Q: The target is a DUF3263 domain-containing protein from Corynebacterium.

Target sequence: MPIHYLDLLAFEEKAPRSLGAKEEAIRELGLTPVRYYQMLNVAIDDPTVIAEYPLLTARLRRRRDTR

Starting nanobody sequence: EVQLVESGGGVVQPGGSLRLSCAASGFRVIYQSMYWYRQAAGIERELIASIHISERTTYVDSVKGRFTISRDNSENTMYLQMNSLRAEDTGLYYCAKVRLGDNPDGFGLTPTVDVWGQGTLVTVSS

Computed backbone of the complex, before any changes:
């Protein structure tokens, strides 16, 4: 499992609340917002990431799975 | 504009200590993984310490237990505390901002150095 998945979850946990500020911070990582969320969706199913961020990943999976 | 400026290098005797600073502008250190590298004469730059967005730190074996990477998010500055310095620690020390780029295979992300500082010289000699 690449170490950068843990960095995505760490970022998600501390990111600014407003959408504009968050997208600006995402671009500082070197990602487009679309790519960030694509990778975040992969990361929240990774067993090592779940073990490190059990509450955050569960919350994010609930949001992803709710339509 | 993204810039990194190292400071704190100097001449010190073996067994001494130095603290290097890496002042960042144009981005916020709280949202980044950042690295310290060093380069001795005739050798490639060597990654020696990293601090991740999670605040997790990693070190190469040659500095583990002697060097401590840290950062102060309110000052937007990263530090490297170097204790028990040895002659082989002599070199030019660089800080680096990391970005996440696409893996060439399209499956995942690869961290790469985005911006380098200019370097600060550390000389350990008697």
């Amino acid at each position: 499992m690449p170490i950068h998945y843990l960095d995505l979850l760490a970022f998600e946990e501390k990111a600014p609340r407003s959408l504009g500020a968050k997208e600006e911070a995402i671009r500082e990582l070197g990602l487009t917002p679309v790519r960030y969320y694509q990778m975040l969706n992969v990361a929240i199913d990774d067993p090592t990431v779940i073990a490190e961020y059990p509450l955050l990943t569960a919350r994010l999976r609930r949001r992803r799975d709710t339509r | 504009e993204v810039q990194l400026v190292e400071s704190g290098g100097g001449v010190v005797q073996p067994g001494g200590s130095l603290r290097l600073s890496c002042a960042a502008s144009g981005f916020r250190v709280i949202y980044q993984s950042m690295y310290w590298y060093r380069q001795a004469a005739g050798i490639e730059r060597e990654l020696i310490a990293s601090i991740h967005i999670s605040e997790r730190t990693t070190y190469v074996d040659s500095v583990k237990g002697r060097f401590t990477i840290s950062r102060d998010n309110s000052e937007n500055t990263m530090y490297l505390q170097m204790n028990s310095l040895r002659a082989e620690d002599t070199g030019l020390y660089y800080c680096a901002k990391v970005r996440l780029g696409d893996n060439p295979d399209g499956f995942g992300l690869t961290p790469t150095v985005d911006v380098w500082g200019q370097g600060t010289l550390v000389t350990v000699s008697s």

A: All structures and outcomes here are computational predictions of the binding interface, not measurements.

Q: What do I30→Y and Y31→D do in the binder's CDR1?

A: Predicted affinity decreases sharply, so the starting design remains the reference. Binder Y31 lies against target F11, K14, P16 and A25, whereas aspartate offers only a salt bridge to K14. Position 30 trades packing for a backbone hydrogen bond to that lysine. Losing the ring's broad surface probably hurts, though the mutations are not separated.

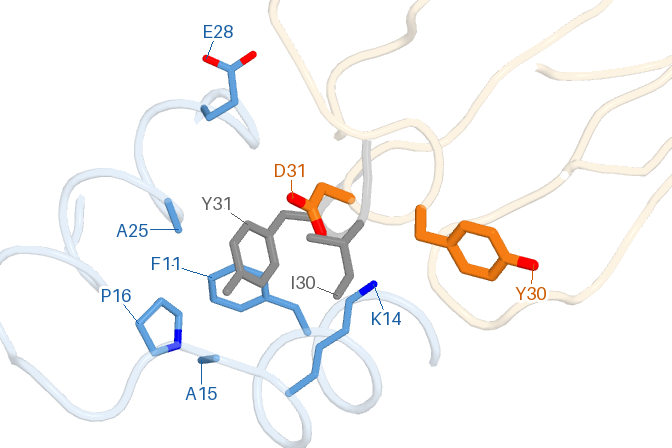
Y31→D and I30→Y near target F11, K14, P16 and A25, with old side chains gray, new ones orange and target residues blue. Throughout, dashed lines are the polar contacts of just the one model drawn; a bond that most other predictions lack is treated as absent in the text.

Q: What about S33→G in CDR1 with G108→Y in CDR3?

A: The pair is computed to be unfavorable. Glycine removes serine's hydrogen bond to target D7, and the tyrosine finds no stable contact in return.

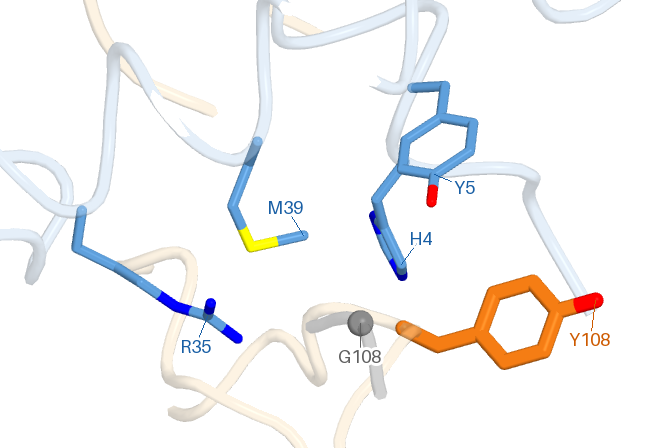
G108→Y near target H4, Y5, R35 and M39.

Q: And Y31→M, H52→N and R99→N, one in each CDR?

A: The modelled interface deteriorates. Methionine reaches target F11, K14 and A15 but gives up P16 and A25. Binder N52 rests against target D7, while N99 meets target L29 instead of hydrogen-bonding to the G30 backbone. The binder also shifts, making blame hard to assign.

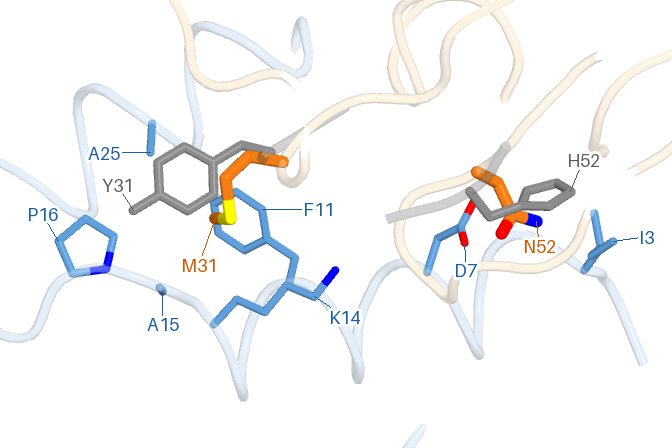
Y31→M and H52→N near target D7, F11, K14 and A15.

Q: How does L100→T in CDR3 fare alone?

A: This mutant is far less likely to bind, by the model. Leucine sits against target H4, and its backbone hydrogen-bonds to that of target L29. Threonine loses both interactions, and neighboring binder R99 loses its bond to target G30. A short, polar, beta-branched residue may seat this loop poorly.

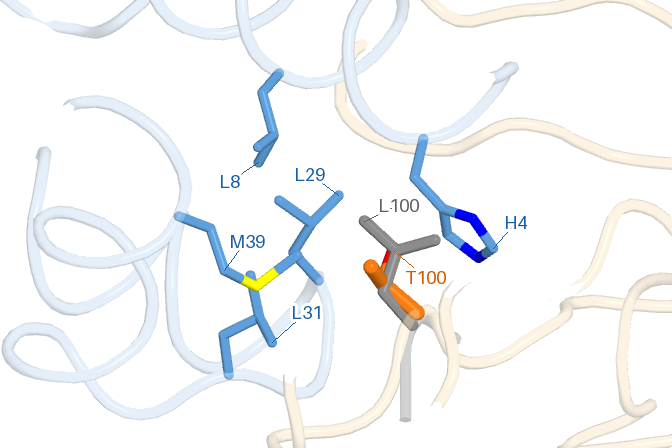
L100→T near target H4, L29 and L31.

Q: What happens with G108→S?

A: Predicted affinity is about the same, and the reference stays. Serine only grazes target M39. Backbone hydrogen bonds appear elsewhere, to target Y5, K14 and R35, without evident benefit.

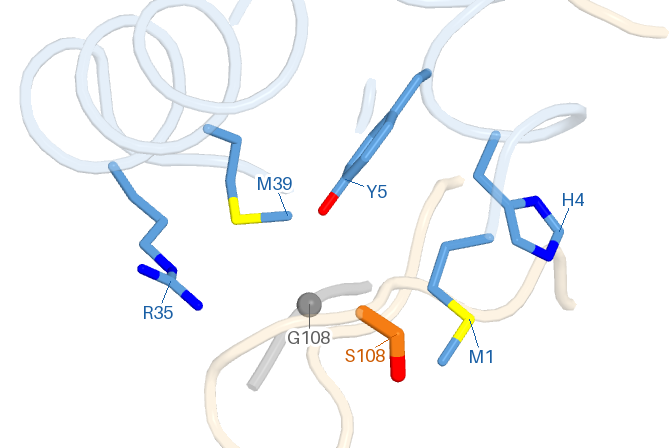
G108→S near target Y5, R35 and M39.

Q: And S33→R with G101→A?

A: Predicted affinity increases, and this mutant becomes the reference. Arginine replaces serine's hydrogen bond to target D7 with a salt bridge, while position 101 makes no lasting contact either way. Pairing with the acidic residue is the likelier explanation, though alanine could influence the shape of CDR3.

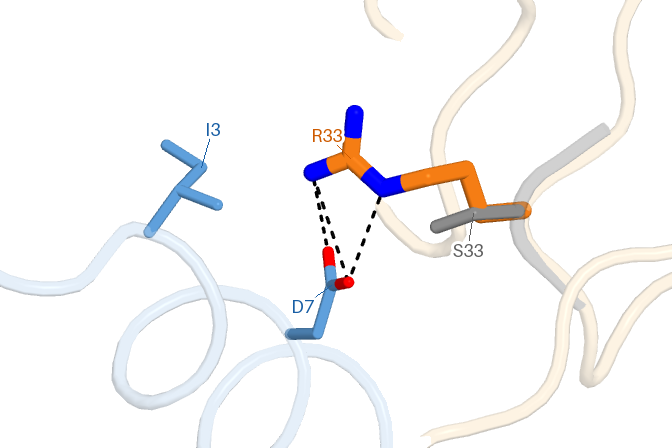
S33→R near target I3 and D7.

Q: What follows from R33→Y, I53→H and G106→K?

A: They are computed to be highly unfavorable. No reliable pose emerges, so the new contacts are unknown. The mutations remove the charge paired with target D7 and the CDR2 isoleucine covering target A10 and F11, either of which could matter.

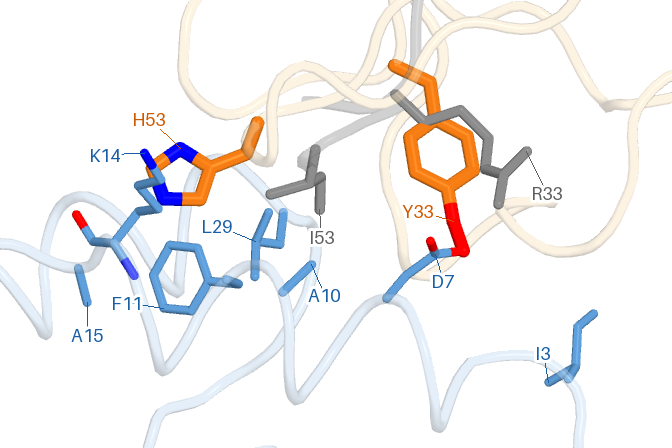
I53→H and R33→Y near target D7, A10, F11 and K14.

Q: How about R99→L?

A: Binding becomes less likely, by the model. Arginine only brushes target L29 and G30 in the reference, and leucine settles against L29. However, binder L100 loses contact with target L31, and CDR1 loses backbone hydrogen bonds to target K14 and E28. These losses may outweigh the local gain.

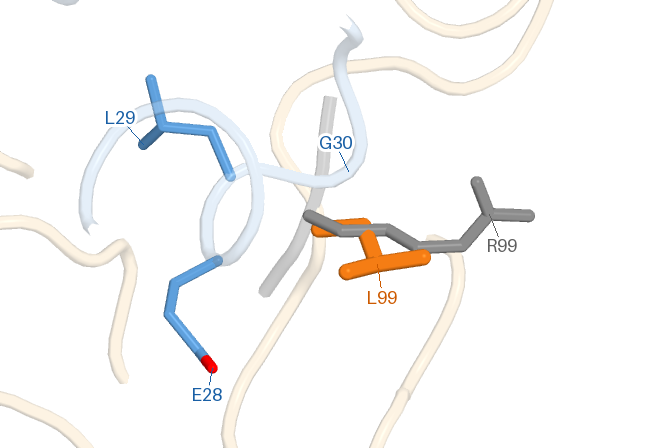
R99→L near target E28, L29 and G30.

Q: What does G26→K do in CDR1?

A: It is computed to be roughly neutral and is not kept. Like glycine, lysine stays at the fringe of target E28, forming no salt bridge despite the opposite charges.

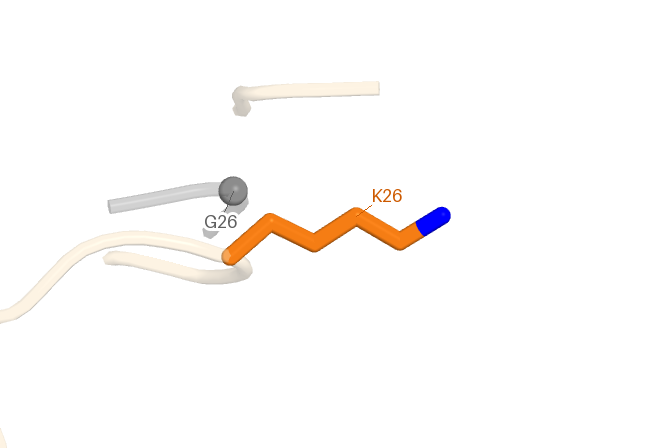
G26→K, with no target residue near enough to draw.

Q: And F27→R, S54→I and L100→F together?

A: The modelled interface deteriorates severely. In the reference, binder F27 leans on target E28, L100 engages target L29 and L31, and S54 is peripheral. The mutant cannot be placed with confidence, so contacts do not identify the cause.

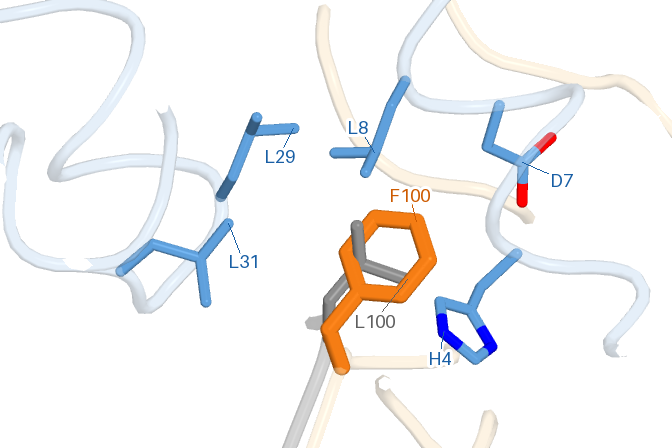
L100→F near target H4, L29 and L31.

Q: What about E55→R, G106→D and G108→S?

A: Predicted affinity decreases. Reversing the charge at binder position 55 removes its salt bridge to target K14. In a shifted pose, binder D106 touches target I3 but approaches the similarly charged D7, while binder S108 has no stable partner. Both charge changes plausibly contribute.

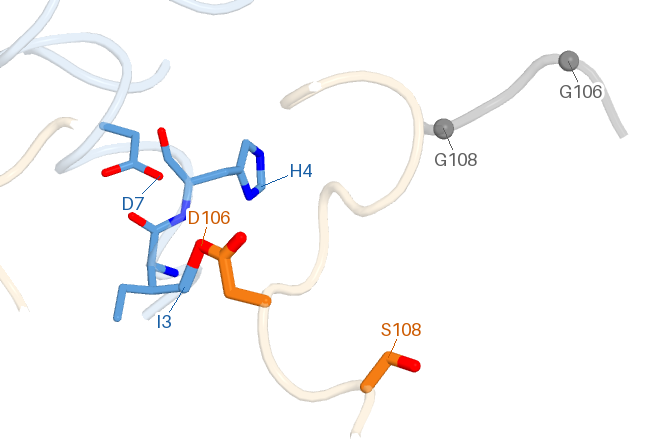
G106→D and G108→S near target I3, H4 and D7, with the old binder overlaid on the new pose.

Q: How do R33→N, R99→N and L100→F fare?

A: The combination is computed to be strongly unfavorable. Phenylalanine keeps the backbone bond to target L29 and spreads across H4, D7, L29 and L31, while binder N99 meets target L29 and G30. But position 33 drops from a salt bridge to a hydrogen bond with target D7. Losing the arginines may cost more than the ring supplies.

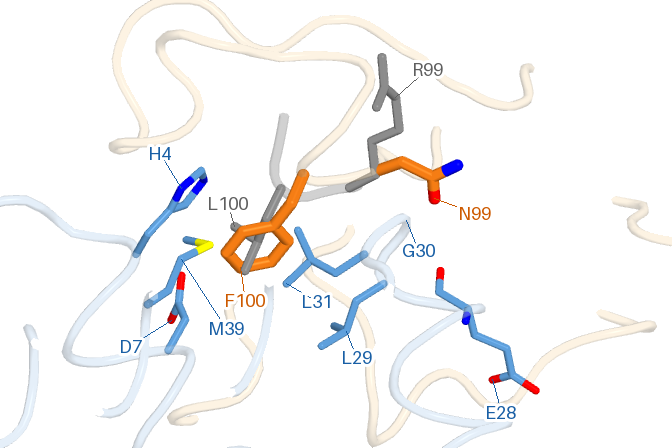
L100→F and R99→N near target H4, D7, L29 and G30.

Q: And I30→L?

A: Predicted affinity hardly moves, so isoleucine stays. Leucine retains the backbone hydrogen bond to target K14 and adds packing there, suggesting that either aliphatic shape fits.

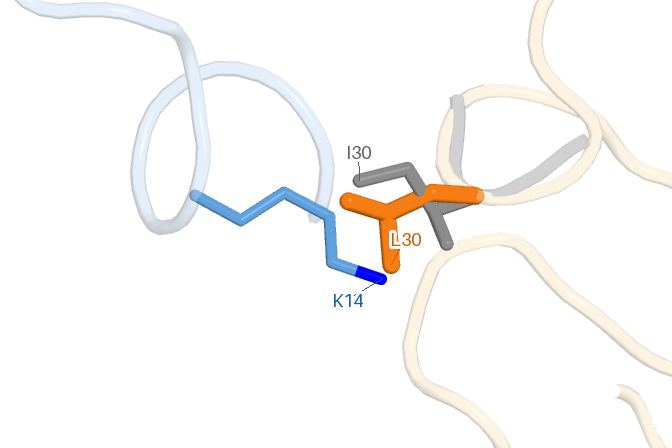
I30→L beside target K14.

Q: What comes of Y31→K with L100→Y?

A: The mutant is much less likely to bind, by the model. Binder Y100 packs broadly and hydrogen-bonds to target D7, but K31 abandons the target patch of F11, K14, P16 and A25. Nearby CDR1 residues also release target E28. This again hints that the ring at position 31 matters.

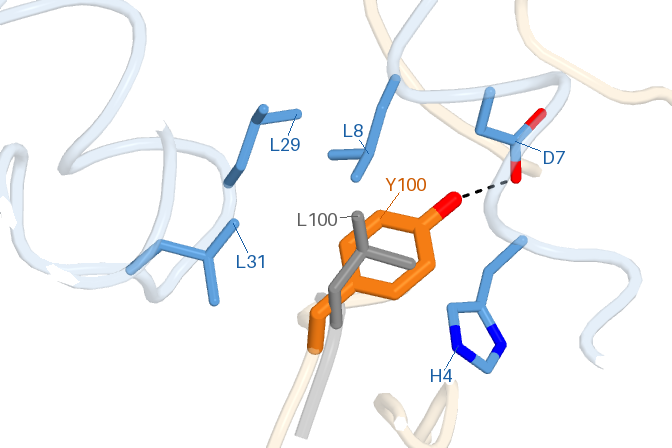
L100→Y near target H4, D7, L29 and L31.

Q: What does Q32→N do in CDR1?

A: The modelled interface improves, making this the reference, with R33 and A101 retained. The shorter amide loses glutamine's hydrogen bond to the target E28 backbone and only skims E28 and L29. The contacts do not explain the gain.

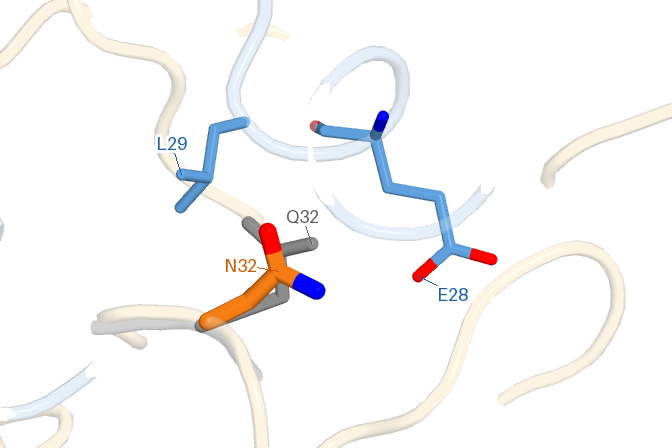
Q32→N near target E28 and L29.

Q: And H52→Y, L100→F and D102→P?

A: Predicted affinity increases, and all three are kept. Tyrosine lies against target I3 and D7, where histidine scarcely reached D7. Phenylalanine preserves the backbone bond to target L29 and adds packing against H4 and L29. Proline trades a salt bridge with target R35 for close contact with L31, R35 and M39.

Elsewhere, binder R33 gains a hydrogen bond to target H4 and binder F107 reaches target V42, though some backbone bonds disappear. Broader nonpolar contact may explain the gain, but no single mutation can be credited.

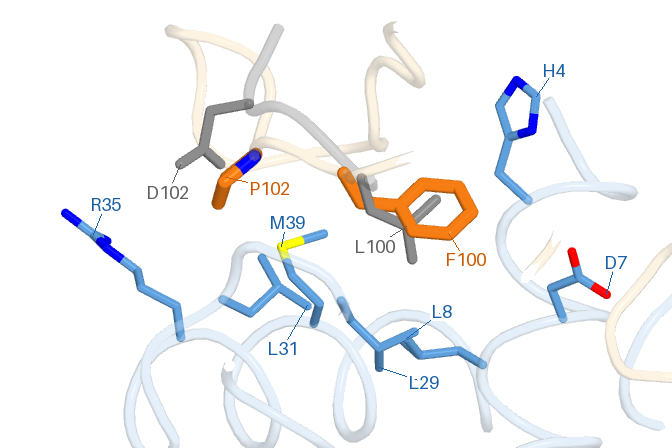
L100→F and D102→P near target H4, L29, L31, R35 and M39.

Q: Which design is best overall?

A: The one carrying Q32→N, S33→R, H52→Y, L100→F, G101→A and D102→P. Its predicted affinity is far above the starting design's, and its interface is modelled with confidence.

Final sequence: EVQLVESGGGVVQPGGSLRLSCAASGFRVIYNRMYWYRQAAGIERELIASIYISERTTYVDSVKGRFTISRDNSENTMYLQMNSLRAEDTGLYYCAKVRFAPNPDGFGLTPTVDVWGQGTLVTVSS

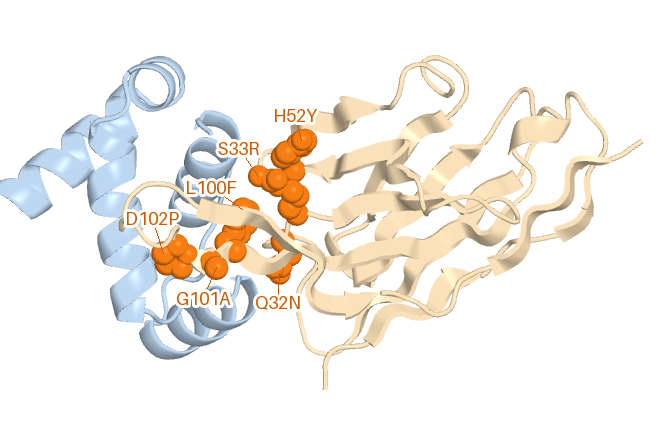
The final complex, with the target pale blue, the binder pale orange and side chains that differ from the start as orange spheres.

Q: What does this target want from a binder?

A: The predictions favor nonpolar coverage with matched charges. Binder Y31 and I53 supply aromatic and aliphatic surface around target F11, and Y52 covers target I3 and D7. In CDR3, hydrophobic F100, P102 and L109 cover the target surface around H4, L29 and M39. Binder R33, E55 and R56 pair with target D7, K14 and E52, respectively. Asparagine is preferred to glutamine at position 32, for unclear reasons.

The predictions disfavor threonine at binder position 100 and leucine at 99. Combined mutants also argue, less directly, against replacing Y31, removing R33's charge, reversing E55's or placing an acid near target D7. Context matters too: F100 appears in both favorable and strongly unfavorable mutants, so added packing seems most useful when the existing anchors survive.